Engineer: A lysine on one of the target's helices sits in the middle of this nanobody's site. The target is an HTH arsR-type domain-containing protein from unclassified Bacteroidota, possibly just one domain of it.

Target sequence: MKIVFELTGVNKFQNGGLNGELNGELNKGQQKVFKEIILKPGINASLISKKLNIPFSTVDKHIRVLLKLSIIERRGSKKTGGYYAI

Starting nanobody: QVQLQESGGGLVQPGGSLRLSCAASGSIKSSNPVGWYRQAPGKQREPVAISGEETPPVYAEPVKGRFTISRDNAQNKVYLQMNSLKPEDTAVYYCWLLDVRIRQDSWGQGTQVTVSS

Folding the sequences together gives this model.
Amino acid sequence: MKIVFELTGVNKFQNGGLNGELNGELNKGQQKVFKEIILKPGINASLISKKLNIPFSTVDKHIRVLLKLSIIERRGSKKTGGYYAI
Amino acid sequence: QVQLQESGGGLVQPGGSLRLSCAASGSIKSSNPVGWYRQAPGKQREPVAISGEETPPVYAEPVKGRFTISRDNAQNKVYLQMNSLKPEDTAVYYCWLLDVRIRQDSWGQGTQVTVSS
């Protein structure tokens, strides 16, 4: 199945405000967060923040982008859940 | 869809080294993750090393300091240098690429690595 992100993803990235912009591609911060999720399925944002030495709020912003692009998903409970690459 | 072909597997003694190669049929975009997974008999396929051009590679904890991923974009190749090999590294190793834009991954057919006396 081919997913067309062009209309939705480009608009969101172009309208990201003070965050970095990607023309349909992930910025460096988003790439770092995504690779941690690929590497350790089920990882939570707190552990990503510690491993990358990046503020939790920044990690959370990157995760929201990755979720909207539908390349990761959250599984499990609010307290014990984590993120998976799909 | 990009096609991937691994090579370089084989039998090696504990403490030995191997270098795996992965040939891609097309260019690998810098923002797309590319890397290596492995699957031991009776176990789930697991990530080993994930590379990128714009960000440093990441490694699974059991292989940190022993394995190194690298890329040759001019030749569309990805490599995994495996040093200080242990019996628990025995697995089929798969090259993997994700095209983020279209959410489509590609897998090689795998190359066997066996670490045994």

Numbering runs sequentially along each chain, with no antibody scheme. How is that lysine held?

Analyst: It is target K35, and the binder's CDR2 surrounds it with packing and hydrogen bonds. CDR1 and CDR3 meet the hydrophobic target residues F34 and I38 nearby. Every structure and every rise or fall in binding here is computed, and none is confirmed by measurement.

Engineer: Each round alters the parent, the best design so far. How do K29S in CDR1 and I102T in CDR3 together change affinity?

Analyst: They probably lower it sharply. Binder K29 only grazes target E25, S29 has no steady contact, and position 102 has none before or after. The modelled pose shifts, but these contacts don't explain why or single out either swap.

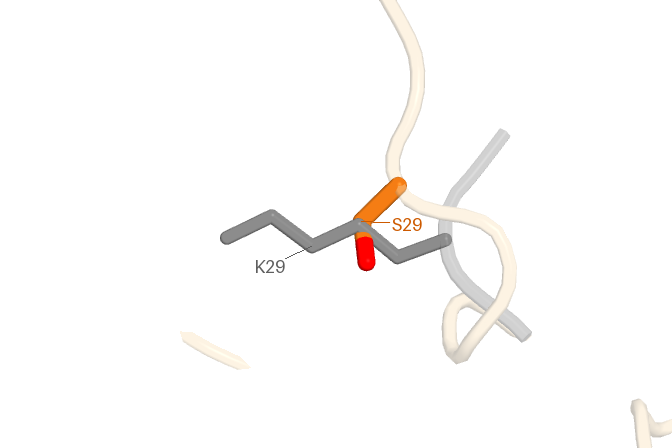
K29S, with the old binder laid onto the new pose: the old side chain is gray, the new one orange, and target residues, blue in other close-ups, are too distant to draw. Throughout, dashed lines are the polar contacts of just the one model drawn; the text follows the consensus of the predictions, so the two can differ.

Engineer: Is P56S, in CDR2, predicted to improve on the parent?

Analyst: No, it is a step backward. Proline and serine both make a backbone hydrogen bond to target K35, so the contacts don't account for it. Proline's rigidity may help hold the loop in shape.

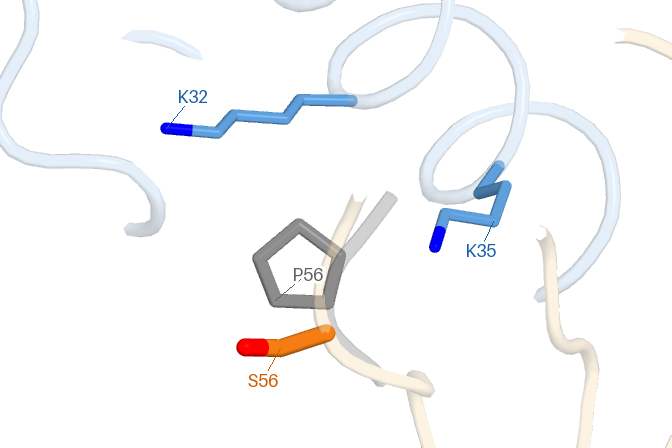
P56S beside target K32 and K35.

Engineer: What would you expect E54Y, in the same loop, to do to binding strength?

Analyst: Probably weaken it. The glutamate lies against target K28 and hydrogen-bonds to Q31, while tyrosine keeps only the K28 contact. Losing that bond may matter, as may losing a negative charge beside a lysine-rich helix.

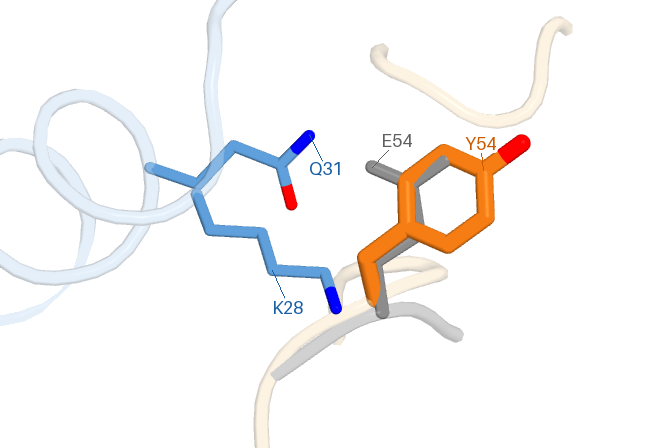
E54Y with target K28 and Q31.

Engineer: How does L98F, in CDR3, change affinity?

Analyst: It probably raises it, and this variant becomes the parent. Leucine rests on target F34, whereas phenylalanine reaches both F34 and I71, so the larger ring seems to cover this hydrophobic patch better. Binder S31 also gains packing against target L26 and a hydrogen bond to its backbone. Binder E54 loses its bond to Q31, which suggests that bond is not indispensable.

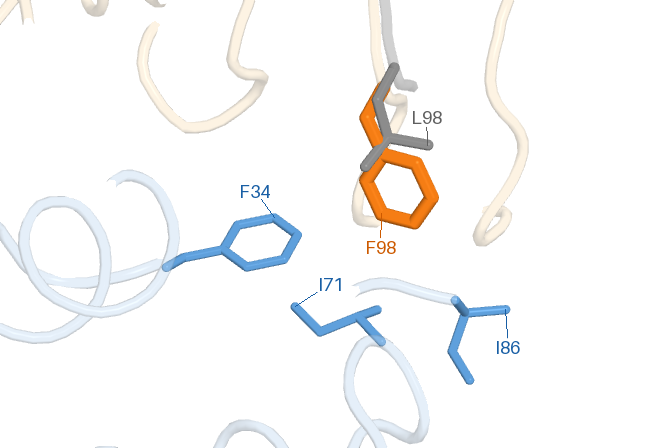
L98F with target F34, I71 and I86.

Engineer: Are S30I in CDR1 and R101N in CDR3 together an improvement on this new parent?

Analyst: No, the prediction is a large step backward. Position 30 just brushes target Q31 either way. Binder R101 skims target L22, N23 and G24, and the shorter asparagine only the last two. Next door, binder V100 comes away from target L26. That lost hydrophobic contact may contribute, but the two swaps can't be separated.

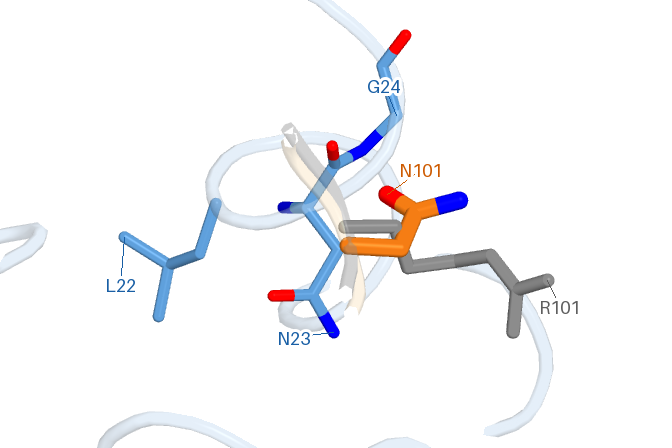
R101N near target L22, N23 and G24.

Engineer: What should V58T, in CDR2, do to the strength of binding?

Analyst: Probably weaken it greatly. Valine sits against target K35 and L39, and threonine keeps only L39. The backbone hydrogen bond from binder T55 to K35 goes too, as does the bond from binder S31 to L26. Threonine is nearly valine's shape, so its hydroxyl is the likely problem in a spot lined by a leucine and a lysine's carbon chain.

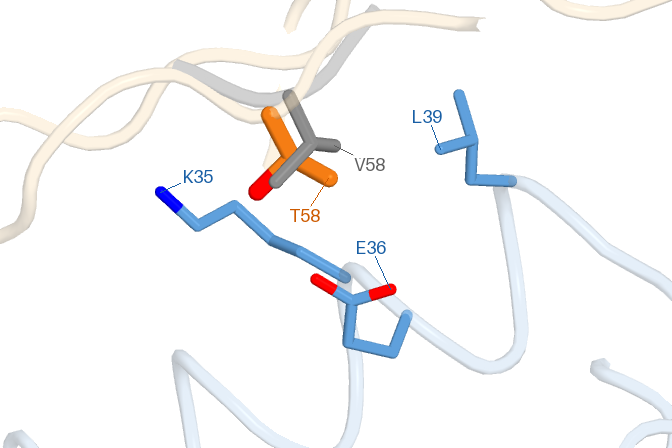
V58T with target K35, E36 and L39.

Engineer: How does T55L, also in CDR2, affect affinity?

Analyst: It probably lowers it a great deal. Threonine nestles against target K28, Q31 and K32, and hydrogen-bonds to K35 through both backbone and side chain. Leucine touches all those residues but makes neither bond. Binder E54 trades its packing on K28 for a salt bridge, apparently too little to compensate. A small polar side chain seems to suit this position.

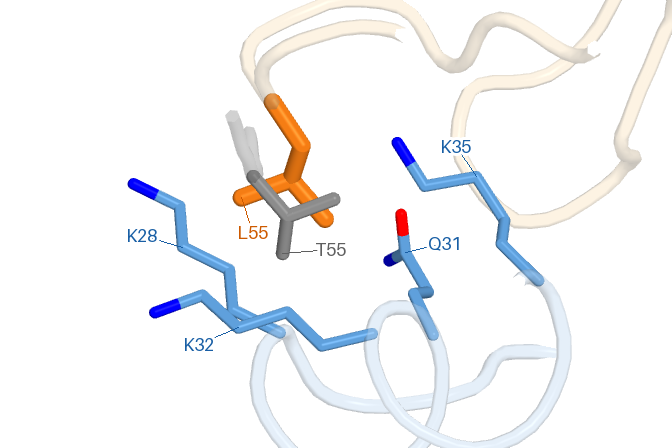
T55L among target K28, Q31, K32 and K35.

Engineer: Is the CDR2 pair S51Q and T55R predicted to beat the parent?

Analyst: No, it falls far behind. In the parent, binder S51 lightly touches target K35 and T55 bonds to it. The variant has no reliable pose, so its contacts are unknown. A long, positive arginine among lysines is a plausible cause, though the glutamine could contribute as well.

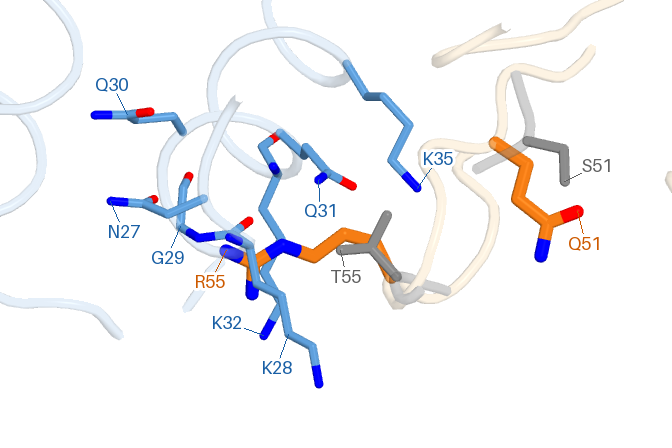
T55R and S51Q, laid onto the parent's pose, near target K28, Q31, K32 and K35.

Engineer: What do you expect from S30L in CDR1 with F98V in CDR3?

Analyst: Probably much weaker binding. Binder S30 is only marginally in contact with target Q31, while F98 spans F34 and I71. Again the variant can't be placed with confidence. Valine may be too short for the patch the ring covers, but S30L comes with it, so the cause stays open.

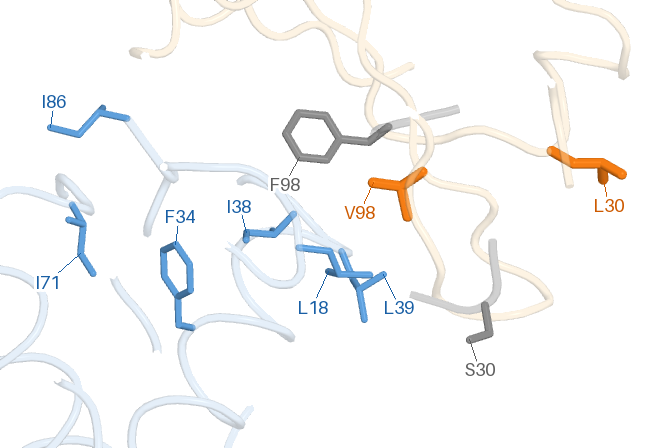
F98V and S30L, with target residues including F34, I38 and I71.

Engineer: How does P33F, in CDR1, change affinity?

Analyst: It probably leaves it about unchanged, so the parent stays. Proline lies on target F34 and I38. Phenylalanine gives up I38 and spreads across L26, Q31, F34 and K35, and binder T55 gains a hydrogen bond to Q31. However, binder S31 loses its hold on target E25 and L26. The gains and losses appear to cancel.

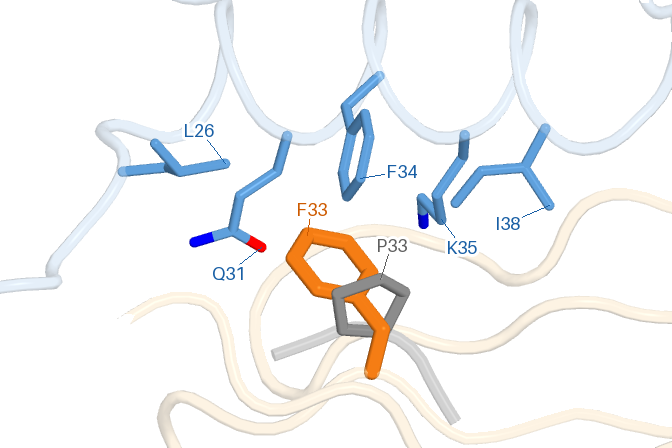
P33F with target L26, Q31, F34, K35 and I38.

Engineer: Is F98M, in CDR3, predicted to be an improvement?

Analyst: No, a step backward. Methionine keeps target F34 but misses I71, and binder S31 loses its contacts with L26. That resembles the picture with leucine here, and suggests that a broad ring serves the patch better than an aliphatic chain.

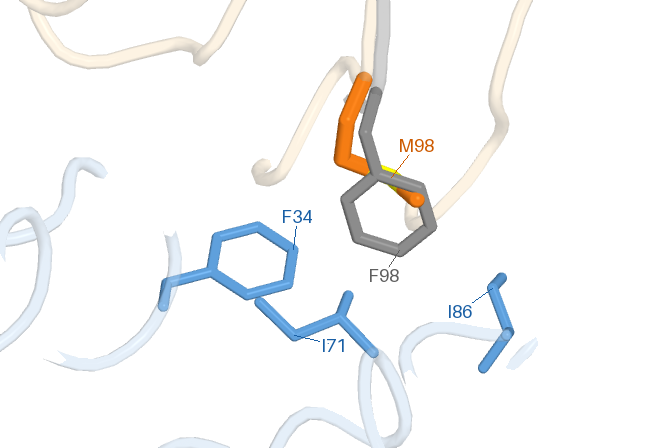
F98M, with the old binder laid onto the new pose, near target F34, I71 and I86.

Engineer: What would D99N, the next position along, do to binding strength?

Analyst: Probably nothing much, and it isn't kept. Neither side chain has a steady target contact, so this charge seems to matter little. Binder E54 regains its hydrogen bond to target Q31, while binder S31 loses its bond to the L26 backbone.

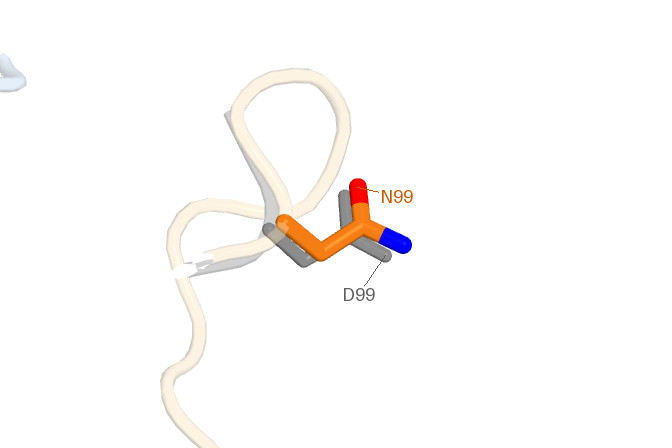
D99N, with no target residue close enough to draw.

Engineer: How do S30T in CDR1 and Y59R in CDR2 together change affinity?

Analyst: They probably lower it sharply. Before and after, position 30 only grazes target Q31 and position 59 only grazes L39. Binder S31 loses its bond to L26, but that also happens with D99N at no apparent cost. The contacts leave this drop unexplained.

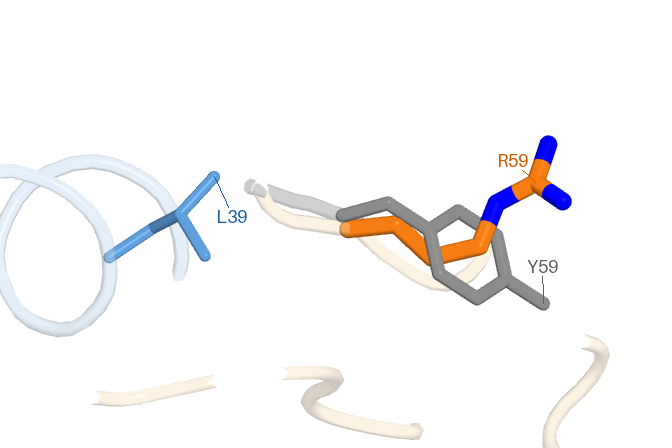
Y59R beside target L39.

Engineer: Does R103Y, in CDR3, improve on the parent?

Analyst: No, it is predicted to be far worse. Arginine lies along target S70 and I71, in a loop just past a helix. With tyrosine, no trustworthy pose emerges. Arginine's flexible reach and charged tip may suit that spot in a way a rigid ring does not.

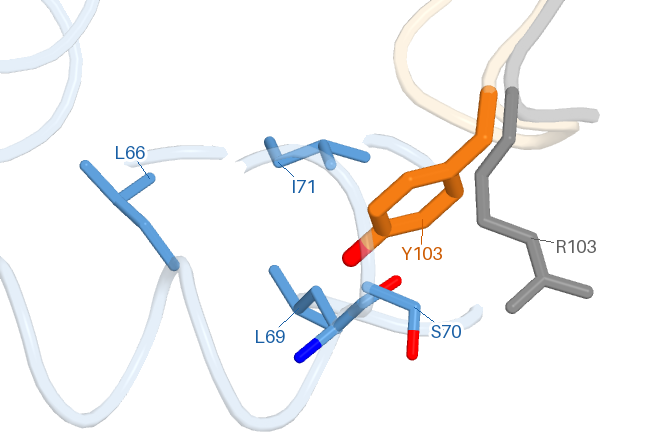
R103Y, laid onto the parent's pose, near target L66, L69, S70 and I71.

Engineer: What do you expect P33F in CDR1, combined with G52N in CDR2, to do to binding?

Analyst: Probably strengthen it, and both swaps are carried forward. As before, binder F33 covers target L26, Q31, F34 and K35, while binder S31 lets go of E25 and L26. Glycine at 52 hardly reaches K35, but asparagine lies against it and hydrogen-bonds to both K35 and Q31. Binder E54 also packs against Q31 and bonds to it. Since P33F alone is about neutral, the asparagine seems to supply the gain, at least with F33 present. Its amide can both donate and accept hydrogen bonds, a good match for a glutamine and a lysine.

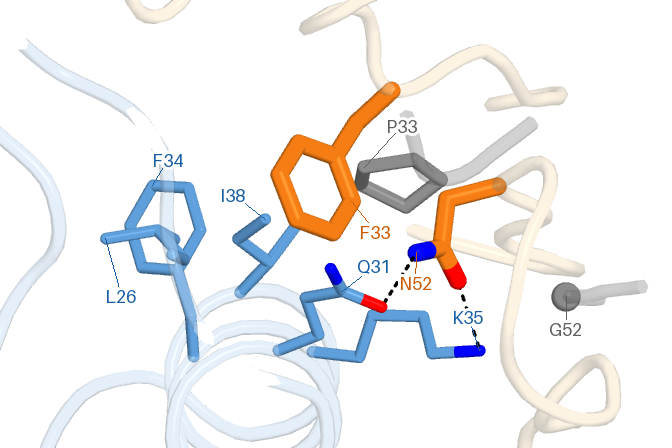
P33F and G52N with target L26, Q31, F34, K35 and I38.

Engineer: From that parent, how does F33T in CDR1 change affinity?

Analyst: It probably lowers it. The ring's broad coverage gives way to faint contact with target F34 and I38. Binder N52 now touches Q31 without bonding to it, E54 no longer packs there, and T55 loses its backbone bond to K35. Binder S31 returns to E25 and T55 gains a bond to Q31, but that seems insufficient. The ring may help seat CDR2 as well as making contacts of its own.

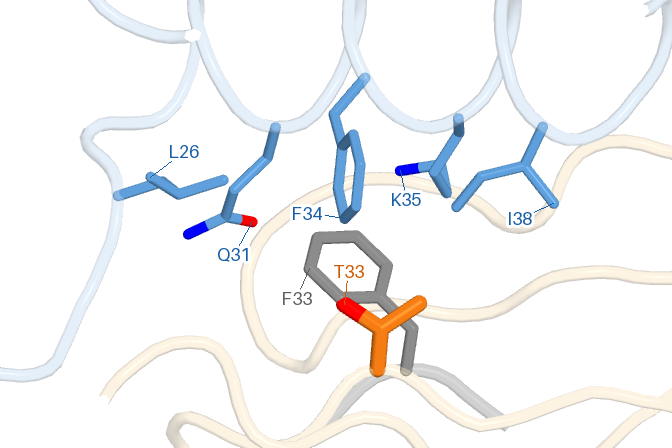
F33T with target L26, Q31, F34, K35 and I38.

Engineer: Which design comes out best overall?

Analyst: The one carrying P33F, G52N and L98F. It is predicted to bind far better than the start, and its modelled interface is confident.

Final sequence: QVQLQESGGGLVQPGGSLRLSCAASGSIKSSNFVGWYRQAPGKQREPVAISNEETPPVYAEPVKGRFTISRDNAQNKVYLQMNSLKPEDTAVYYCWLFDVRIRQDSWGQGTQVTVSS

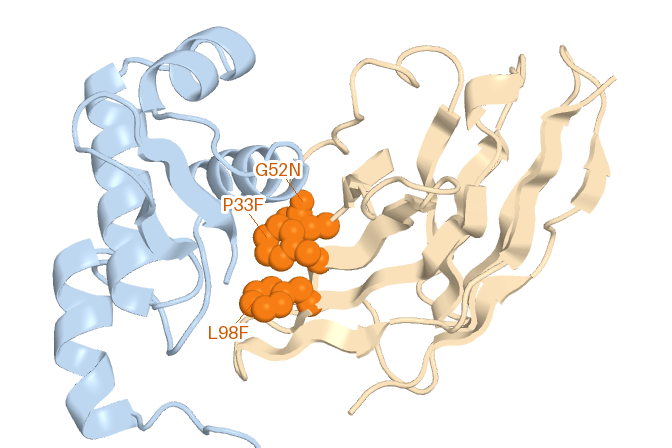
The whole final complex, with the target pale blue, the binder pale orange and the side chains that differ from the start as orange spheres.

Engineer: So what does this target want from a binder?

Analyst: The predictions favor compact polar side chains around target Q31 and K35. Binder N52, E54 and T55, along with the backbone of P56, supply the hydrogen bonds there.

Alongside them, the predictions favor hydrophobic cover. Binder F98 bridges target F34 and I71, F33 spans L26 and F34 when partnered with N52, and V58 sits on K35 and L39. Binder R103 is favored at the edge, where in the final model it meets target F5, S70 and I71 and bonds to the L69 backbone. Binder I50 and W96 on target I38, P47 on L39 and V100 on L26 complete the interface, though no round varies them.

The predictions argue against a hydroxyl at 58, leucine at 55, serine at 56, tyrosine at 54 or 103, and giving up the rings at 33 and 98. They also advise care at the fringe, since paired swaps of residues with little target contact can still bring large predicted losses.